Researcher: How does a nanobody grip a surface where hydrophobic side chains and exposed backbone lie among acidic and basic residues? That is the problem posed by this site on a STAS domain-containing protein from Streptosporangiaceae.

The target sequence is: MTLRHDSASEPDDATAADVTDAILYADRQLRLTYRPRPGAALIQLIGEVDSTNRPALAETLTRAGHDGDLLLIDLRHLCFVDAGGMRLLAQLCQAGTARVVNVPPYLRRLAELLDLPLCDGAPVVPTAAPIDAPDAG

The starting nanobody, our first baseline, is: QVQLVESGGGLVQAGGSLRLSCTASGRSGDIFAYAWFRQAPGKEREFLATVIPKNDHLYYMDSVKGRFTISRDKGKNTVYLQMDSLKPEDTAVYYCTAKVLHGDDIQYWGQGTQVTVSS

Structure prediction before any mutation:
């Protein structure tokens, strides 16, 4: 079976991903999409993160940030994340390579319970990227 | 405004190899992602693989990982799909797609190229 549409019933969400998005990773419960931005990569996490896909998520985000772009991780459509997934996001934020946006309320509550800071503040200065036009590979 | 032309399809025996090409023309400089899909008779279209030109990020679905490889010729706006260890279930029309960021995400499709794998 092909991945033709997002796995969730999200018909009224203007930012809902569809099969035409640039897919960085997909399995039966999680999809990551990519859109370029000046000096940044907007990556949507759609669906659920647990131990079955957390290693693939980590690898995918590491590769997406390899060229020095800031990762803007959009959490609007992340329906579930376990504690390991939260720690992964916090680690990327603490390293200064990622920032989260559109954090849903359940996830803010989870971050508070785990005493993990959310990194939705001001962007950090990229360590490898030039000013605004990252070098195309 | 972007046109995609696939080529390289044909008939091959199981275990064999083919290389598909997809050449982009028109306003192809704004392409931020290429992907390959296929559609077998009577089945829904299946996503196979993505490449992001900016950083050569590659992703493959499990059904083809290890057997199919995407590569690019940067100078010719051409994406390749090297298909090895072909199986009869790989028989399908293969489509190249390209996404362009220009206000709205637009995805362009080629006309497709037939791949037939005989047993």
């Amino acid at each position: 079976m092909t991945l033709r549409h997002d796995s969730a019933s999200e018909p009224d969400d203007a930012t809902a991903a569809d099969v035409t998005d640039a897919i960085l990773y997909a399995d039966r419960q999680l999809r990551l999409t990519y859109r370029p931005r000046p000096g940044a990569a907007l990556i949507q996490l759609i669906g659920e993160v647990d131990s079955t896909n957390r290693p693939a998520l980590a690898e995918t985000l590491t590769r997406a940030g390899h060229d020095g772009d800031l990762l803007l991780i959009d959490l609007r459509h992340l329906c579930f994340v376990d504690a390991g997934g939260m720690r992964l996001l916090a680690q990327l934020c603490q390293a200064g390579t990622a920032r989260v946006v559109n954090v849903p309320p359940y996830l803010r509550r989870l971050a508070e319970l785990l005493d993990l800071p959310l990194c939705d503040g001001a962007p950090v200065v990229p360590t490898a990227a030039p000013i605004d036009a990252p070098d195309a590979g | 405004q972007v046109q995609l032309v696939e080529s390289g399809g044909g008939l091959v025996q199981a275990g064999g190899s083919l290389r598909l090409s997809c050449t982009a023309s028109g306003r192809s400089g704004d392409i931020f992602a290429y992907a390959w899909f296929r559609q077998a008779p009577g089945k829904e279209r299946e996503f196979l693989a993505t490449v992001i030109p900016k950083n050569d990020h590659l992703y493959y679905m499990d059904s083809v990982k290890g057997r199919f490889t995407i590569s690019r010729d940067k100078g010719k706006n051409t994406v390749y799909l090297q298909m090895d260890s072909l199986k009869p279930e790989d028989t399908a029309v293969y489509y190249c797609t390209a996404k362009v960021l220009h206000g709205d995400d637009i995805q362009y499709w080629g006309q497709g190229t037939q791949v037939t794998v005989s047993s």

Modeller: Every structure and binding outcome here is computed from models of the complex rather than measured. Numbering is sequential along each chain, without an antibody scheme. Initially, the binder's CDR1 lies against target Y34 and P36, CDR2 spans the I23 to A26 strand and the loop carrying D67 and D69, and CDR3 meets T20 to A22 and R35.

Researcher: How would you describe the impact of F32R, P53T and N55Y on binding?

Modeller: Strongly negative, the prediction says. In the baseline, binder F32 rests on target Y34 and P36, binder N55 meets target D67, and binder P53 has no lasting contact. The variant cannot be placed reliably. Losing aromatic packing may contribute, but the three edits cannot be separated.

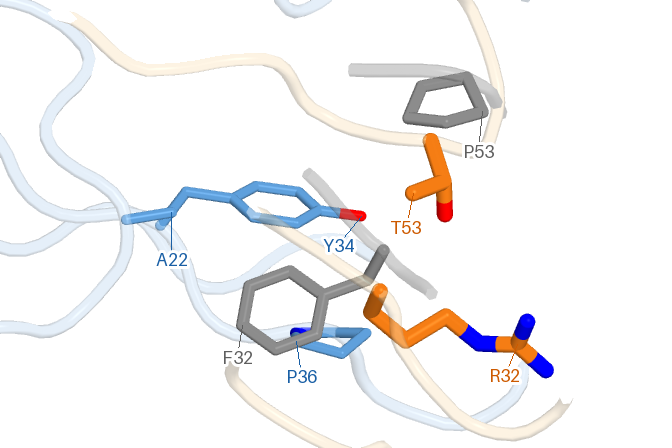
F32R and P53T near target A22, Y34 and P36, with old side chains gray, new ones orange and target residues blue. Throughout, dashed lines are the polar contacts of just the one model drawn; the description keeps to bonds found in a majority of the models.

Researcher: Which direction does affinity move with N55S and H57R, both in CDR2?

Modeller: Sharply downward, as modelled. Binder H57 hydrogen-bonds to the target's L24 backbone and lies against L24 and R63, while binder N55 touches target D67. With both replaced, no dependable binding arrangement emerges, and either edit could be responsible.

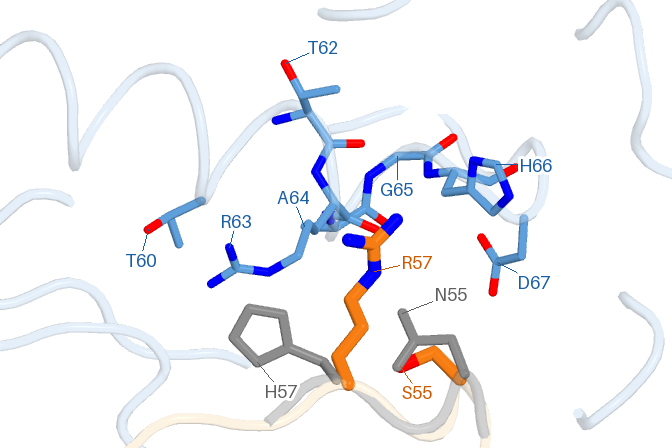
H57R and N55S laid onto the baseline pose, near target R63, H66 and D67.

Researcher: If L58T were the only difference from the baseline, would binding remain the same?

Modeller: Yes, it is predicted to stay about the same. Either residue at this CDR2 position only grazes target R63. The binder shifts, bringing its K54 against target D67 while its T50 loses both packing and a hydrogen bond with target I23. The edit is not kept.

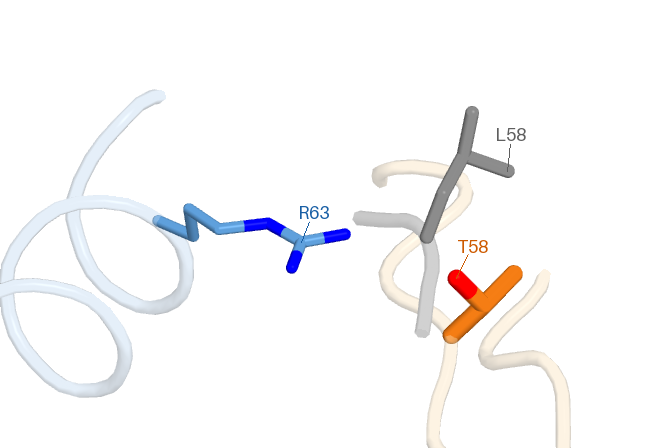
L58T beside target R63.

Researcher: Should the G103W variant bind worse than the baseline?

Modeller: No, its expected binding is about equal. G103 in CDR3 brushes target R35, and tryptophan finds no steady partner although the pose moves. A large ring presumably adds little with nothing to rest on, and glycine stays.

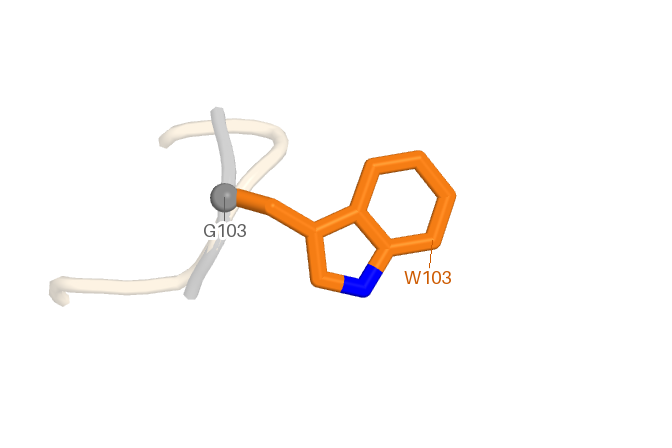
G103W with the old binder laid onto the new pose, and no target residue close enough to draw.

Researcher: What is the impact of A33S with Y59W?

Modeller: Very negative, by prediction. A33 in CDR1 hardly reaches target A22, but Y59 in CDR2 lies along target L24, Y25 and A26 and hydrogen-bonds to the A26 backbone. The variant has no trustworthy pose. The bulkier indole may fit that strand poorly, though neither edit is isolated.

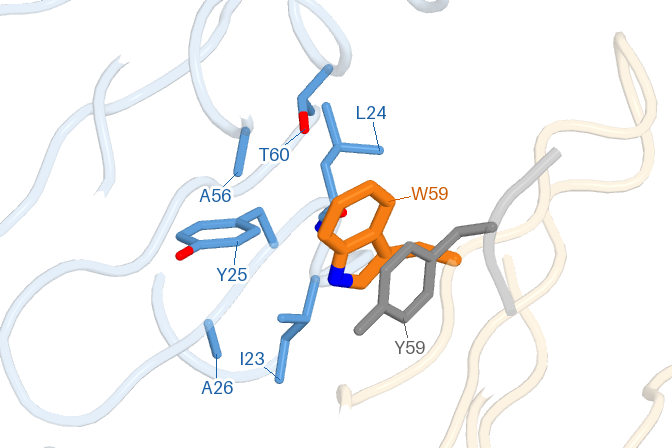
Y59W near target L24, Y25, A26 and T60.

Researcher: Which way does affinity go with N55D alone?

Modeller: Steeply downward in the model. Binder N55 sits against target D67, and with aspartate there the complex is no longer confidently placed. The shape hardly changes, so the likely cause is repulsion between the new carboxylate and this acidic target loop.

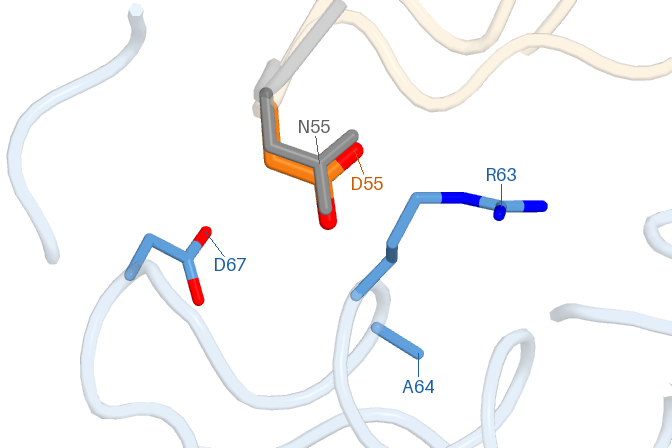
N55D laid onto the baseline pose, near target R63, A64 and D67.

Researcher: With T50S as the only difference, would binding hold?

Modeller: No, it is expected to decrease. T50 in CDR2 leans on target I23 and hydrogen-bonds to its backbone, whereas the serine variant's placement is uncertain. Serine keeps the hydroxyl but lacks the methyl. Since L58T loses those contacts without cost, the methyl may also support the binder's own shape.

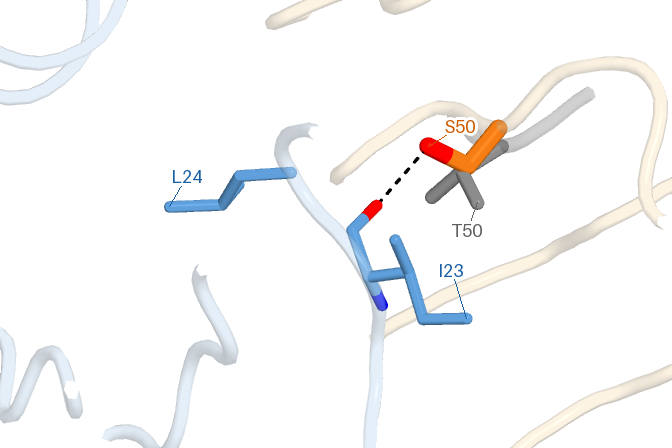
T50S beside target I23 and L24.

Researcher: Should F32Y bind worse than the baseline, which is still the starting design?

Modeller: No, it is predicted to bind better. Tyrosine preserves the CDR1 ring's packing against target Y34 and P36, and the pose adjusts so that binder Q107 hydrogen-bonds to target T20. The added hydroxyl shows no bond of its own to the target, so the benefit may be indirect. F32Y enters the baseline.

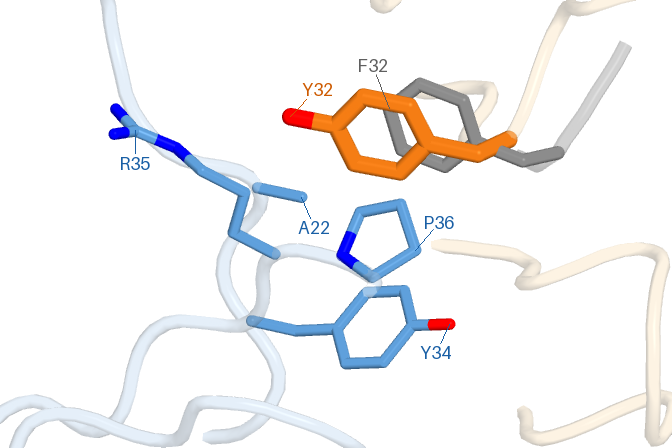
F32Y among target A22, Y34, R35 and P36.

Researcher: How would you describe the effect of H57R with K99N?

Modeller: Positive, according to the prediction, and both are carried forward. Binder H57 rests on target L24, whereas arginine lies against target R63 and H66, hydrogen-bonds to H66 and forms a salt bridge with D67. In CDR3, N99 keeps lysine's hydrogen bond to the target's T20 backbone and its contact with A22, but leaves D21.

As the pose shifts, binder Y32 gains packing on target A22 and hydrogen bonds to the A22 and Y34 backbones. Binder I52 leaves target L24, and binder Y59 loses target Y25 and its bond to A26. Neither edit earns the credit alone. H57R also appears in the poor N55S variant, so its context seems to matter.

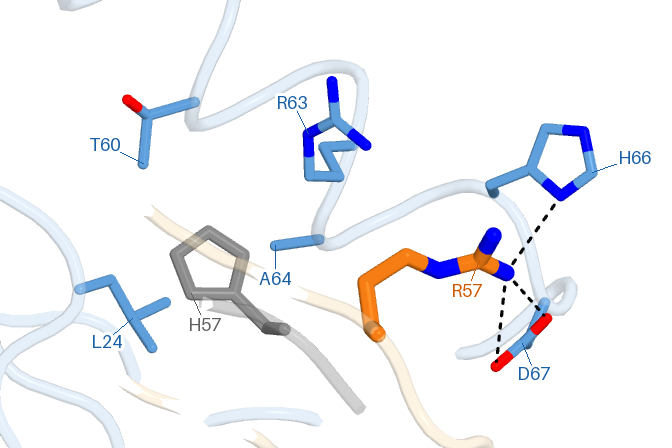
H57R near target L24, R63, H66 and D67.

Researcher: Where does affinity move with L101E, G103E and D105S in CDR3?

Modeller: Far downward, as computed. Binder L101 covers target R35 and P36, and binder G103 has no stable contact. Binder D105 pairs with target R35 while touching T20 and the like-charged D21. No reliable pose remains after the edits. Losing leucine's packing or adding glutamates near an acidic stretch could explain it.

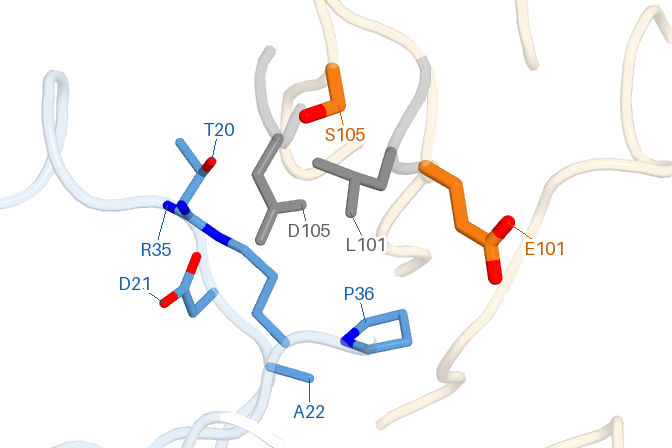
D105S and L101E laid onto the baseline pose, near target T20, D21, R35 and P36.

Researcher: If L58T, D104Y and D105S were the only differences, would binding be unchanged?

Modeller: No, predicted binding increases, and all three join the baseline. Binder D104 has no steady partner, but tyrosine reaches target V19. Binder S105 gives up aspartate's salt bridge to target R35, still touches D21, and hydrogen-bonds to the T20 backbone, partly through its own main chain. Removing a negative charge beside D21 plausibly helps.

Binder T58 now bonds through its backbone to target R63, which leucine only grazes, while binder R57 loses its hydrogen bond to target H66. L58T alone is neutral in the starting design and D105S also occurs in a poor variant, so the gain belongs to the combination.

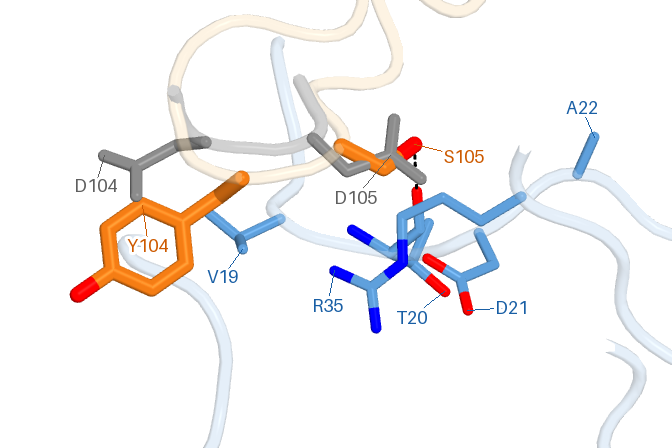
D105S and D104Y near target V19, T20, D21 and R35, with the old binder laid onto the new pose.

Researcher: Should a variant with K54L and R57L bind worse?

Modeller: No, about the same in the model. Binder K54 and R57 form salt bridges with target D69 and D67, respectively. L54 has no lasting contact, and L57 merely skims target R63 and H66. The contacts do not explain this tolerance, although exposed salt bridges often yield little because water competes for the charges. The baseline stands.

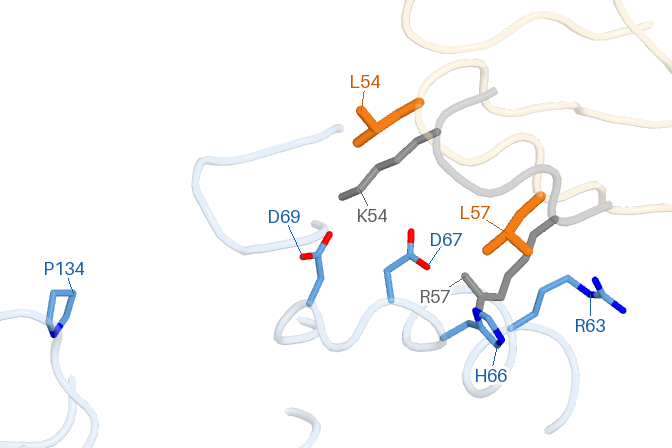
R57L and K54L near target R63, H66, D67 and D69.

Researcher: What impact do N55D and S105F have together?

Modeller: A heavily negative one is predicted. Binder N55 hydrogen-bonds to target D67, and binder S105 to the target's T20 backbone, while the variant settles into no convincing pose. Phenylalanine lacks serine's hydroxyl and may crowd the strand, but N55D is damaging alone and could account for the loss.

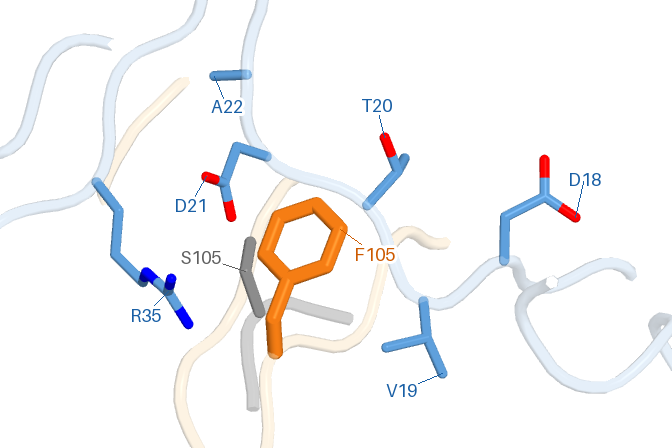
S105F laid onto the baseline pose, near target T20, D21 and R35.

Researcher: Which direction does affinity take with R57K?

Modeller: Neither, as computed affinity roughly stays put. Lysine retains the hydrogen bond to the target's R63 backbone but loses arginine's packing on R63 and H66 and its salt bridge to D67. That again suggests the bridge is dispensable. Arginine remains in the baseline.

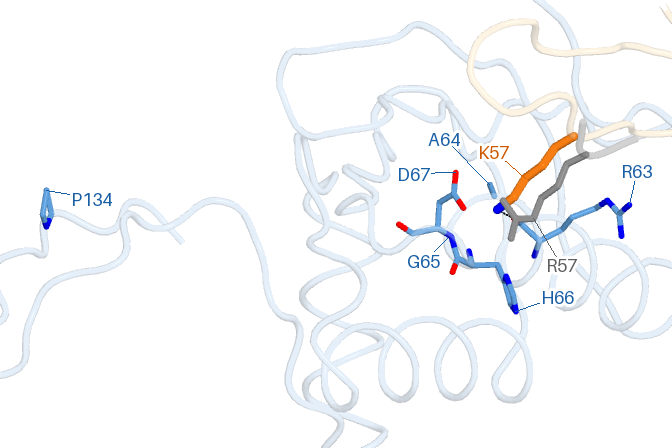
R57K near target R63, H66 and D67.

Researcher: Would binding remain the same with Y59H and Y108H?

Modeller: Yes, approximately, by prediction. Binder Y59 lies on target L24, T60 and R63 and bonds to the A64 backbone. Histidine instead meets target Y25 and A26, bonding to the A26 backbone. In CDR3, Y108 rests on target A17, whereas histidine only brushes A16 and A17.

Elsewhere, binder I52, R57 and M61 gain contacts with target L24, T60 and A26, respectively. Binder F47 loses target L24, and binder R57 loses target H66 and D67. These exchanges may cancel, and neither edit is kept.

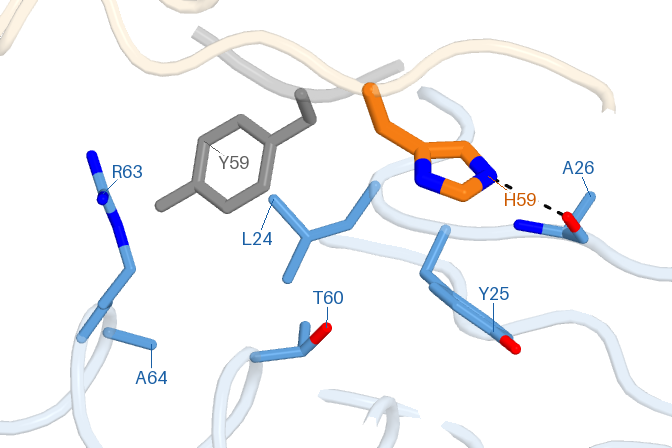
Y59H near target L24, Y25, A26, T60, R63 and A64.

Researcher: Which design comes out best overall?

Modeller: The one carrying F32Y, H57R, L58T, K99N, D104Y and D105S. It is predicted to bind far better than the start, with a confidently modelled interface.

Its sequence is: QVQLVESGGGLVQAGGSLRLSCTASGRSGDIYAYAWFRQAPGKEREFLATVIPKNDRTYYMDSVKGRFTISRDKGKNTVYLQMDSLKPEDTAVYYCTANVLHGYSIQYWGQGTQVTVSS

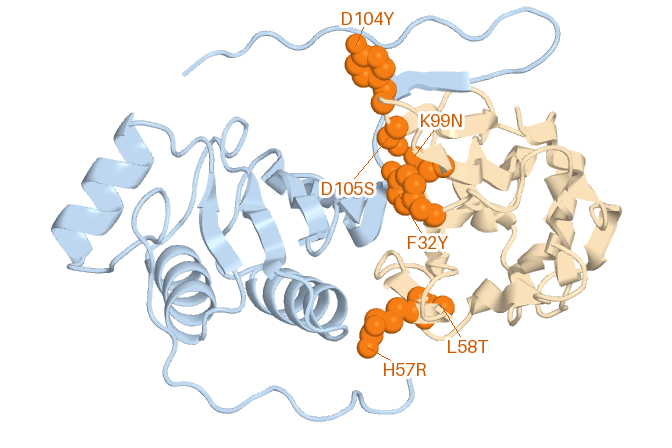
The whole final complex, with the target pale blue, the binder pale orange and side chains that differ from the start as orange spheres.

Researcher: What does this target want from a binder?

Modeller: The predictions favor hydrogen bonds to its exposed backbone, supported by hydrophobic packing. Binder position 32 suits tyrosine, which covers target Y34 and P36 and bonds to the A22 and Y34 backbones. Along target V19 to A22, they favor neutral polar residues at binder 99 and 105 and an aromatic at 104, although those gains come only in combinations. They also support keeping binder T50 by target I23, N55 by target D67 and, less certainly, L101 over target R35 and P36.

Binder positions 54 and 57 appear not to need their salt bridges, and 59 can accept histidine. The clearest things to avoid are an acid at 55 and trimming 50 to serine. Arginine at 32, tryptophan at 59, glutamates at 101 and 103, and phenylalanine at 105 are suspect too, but each is judged only alongside other edits.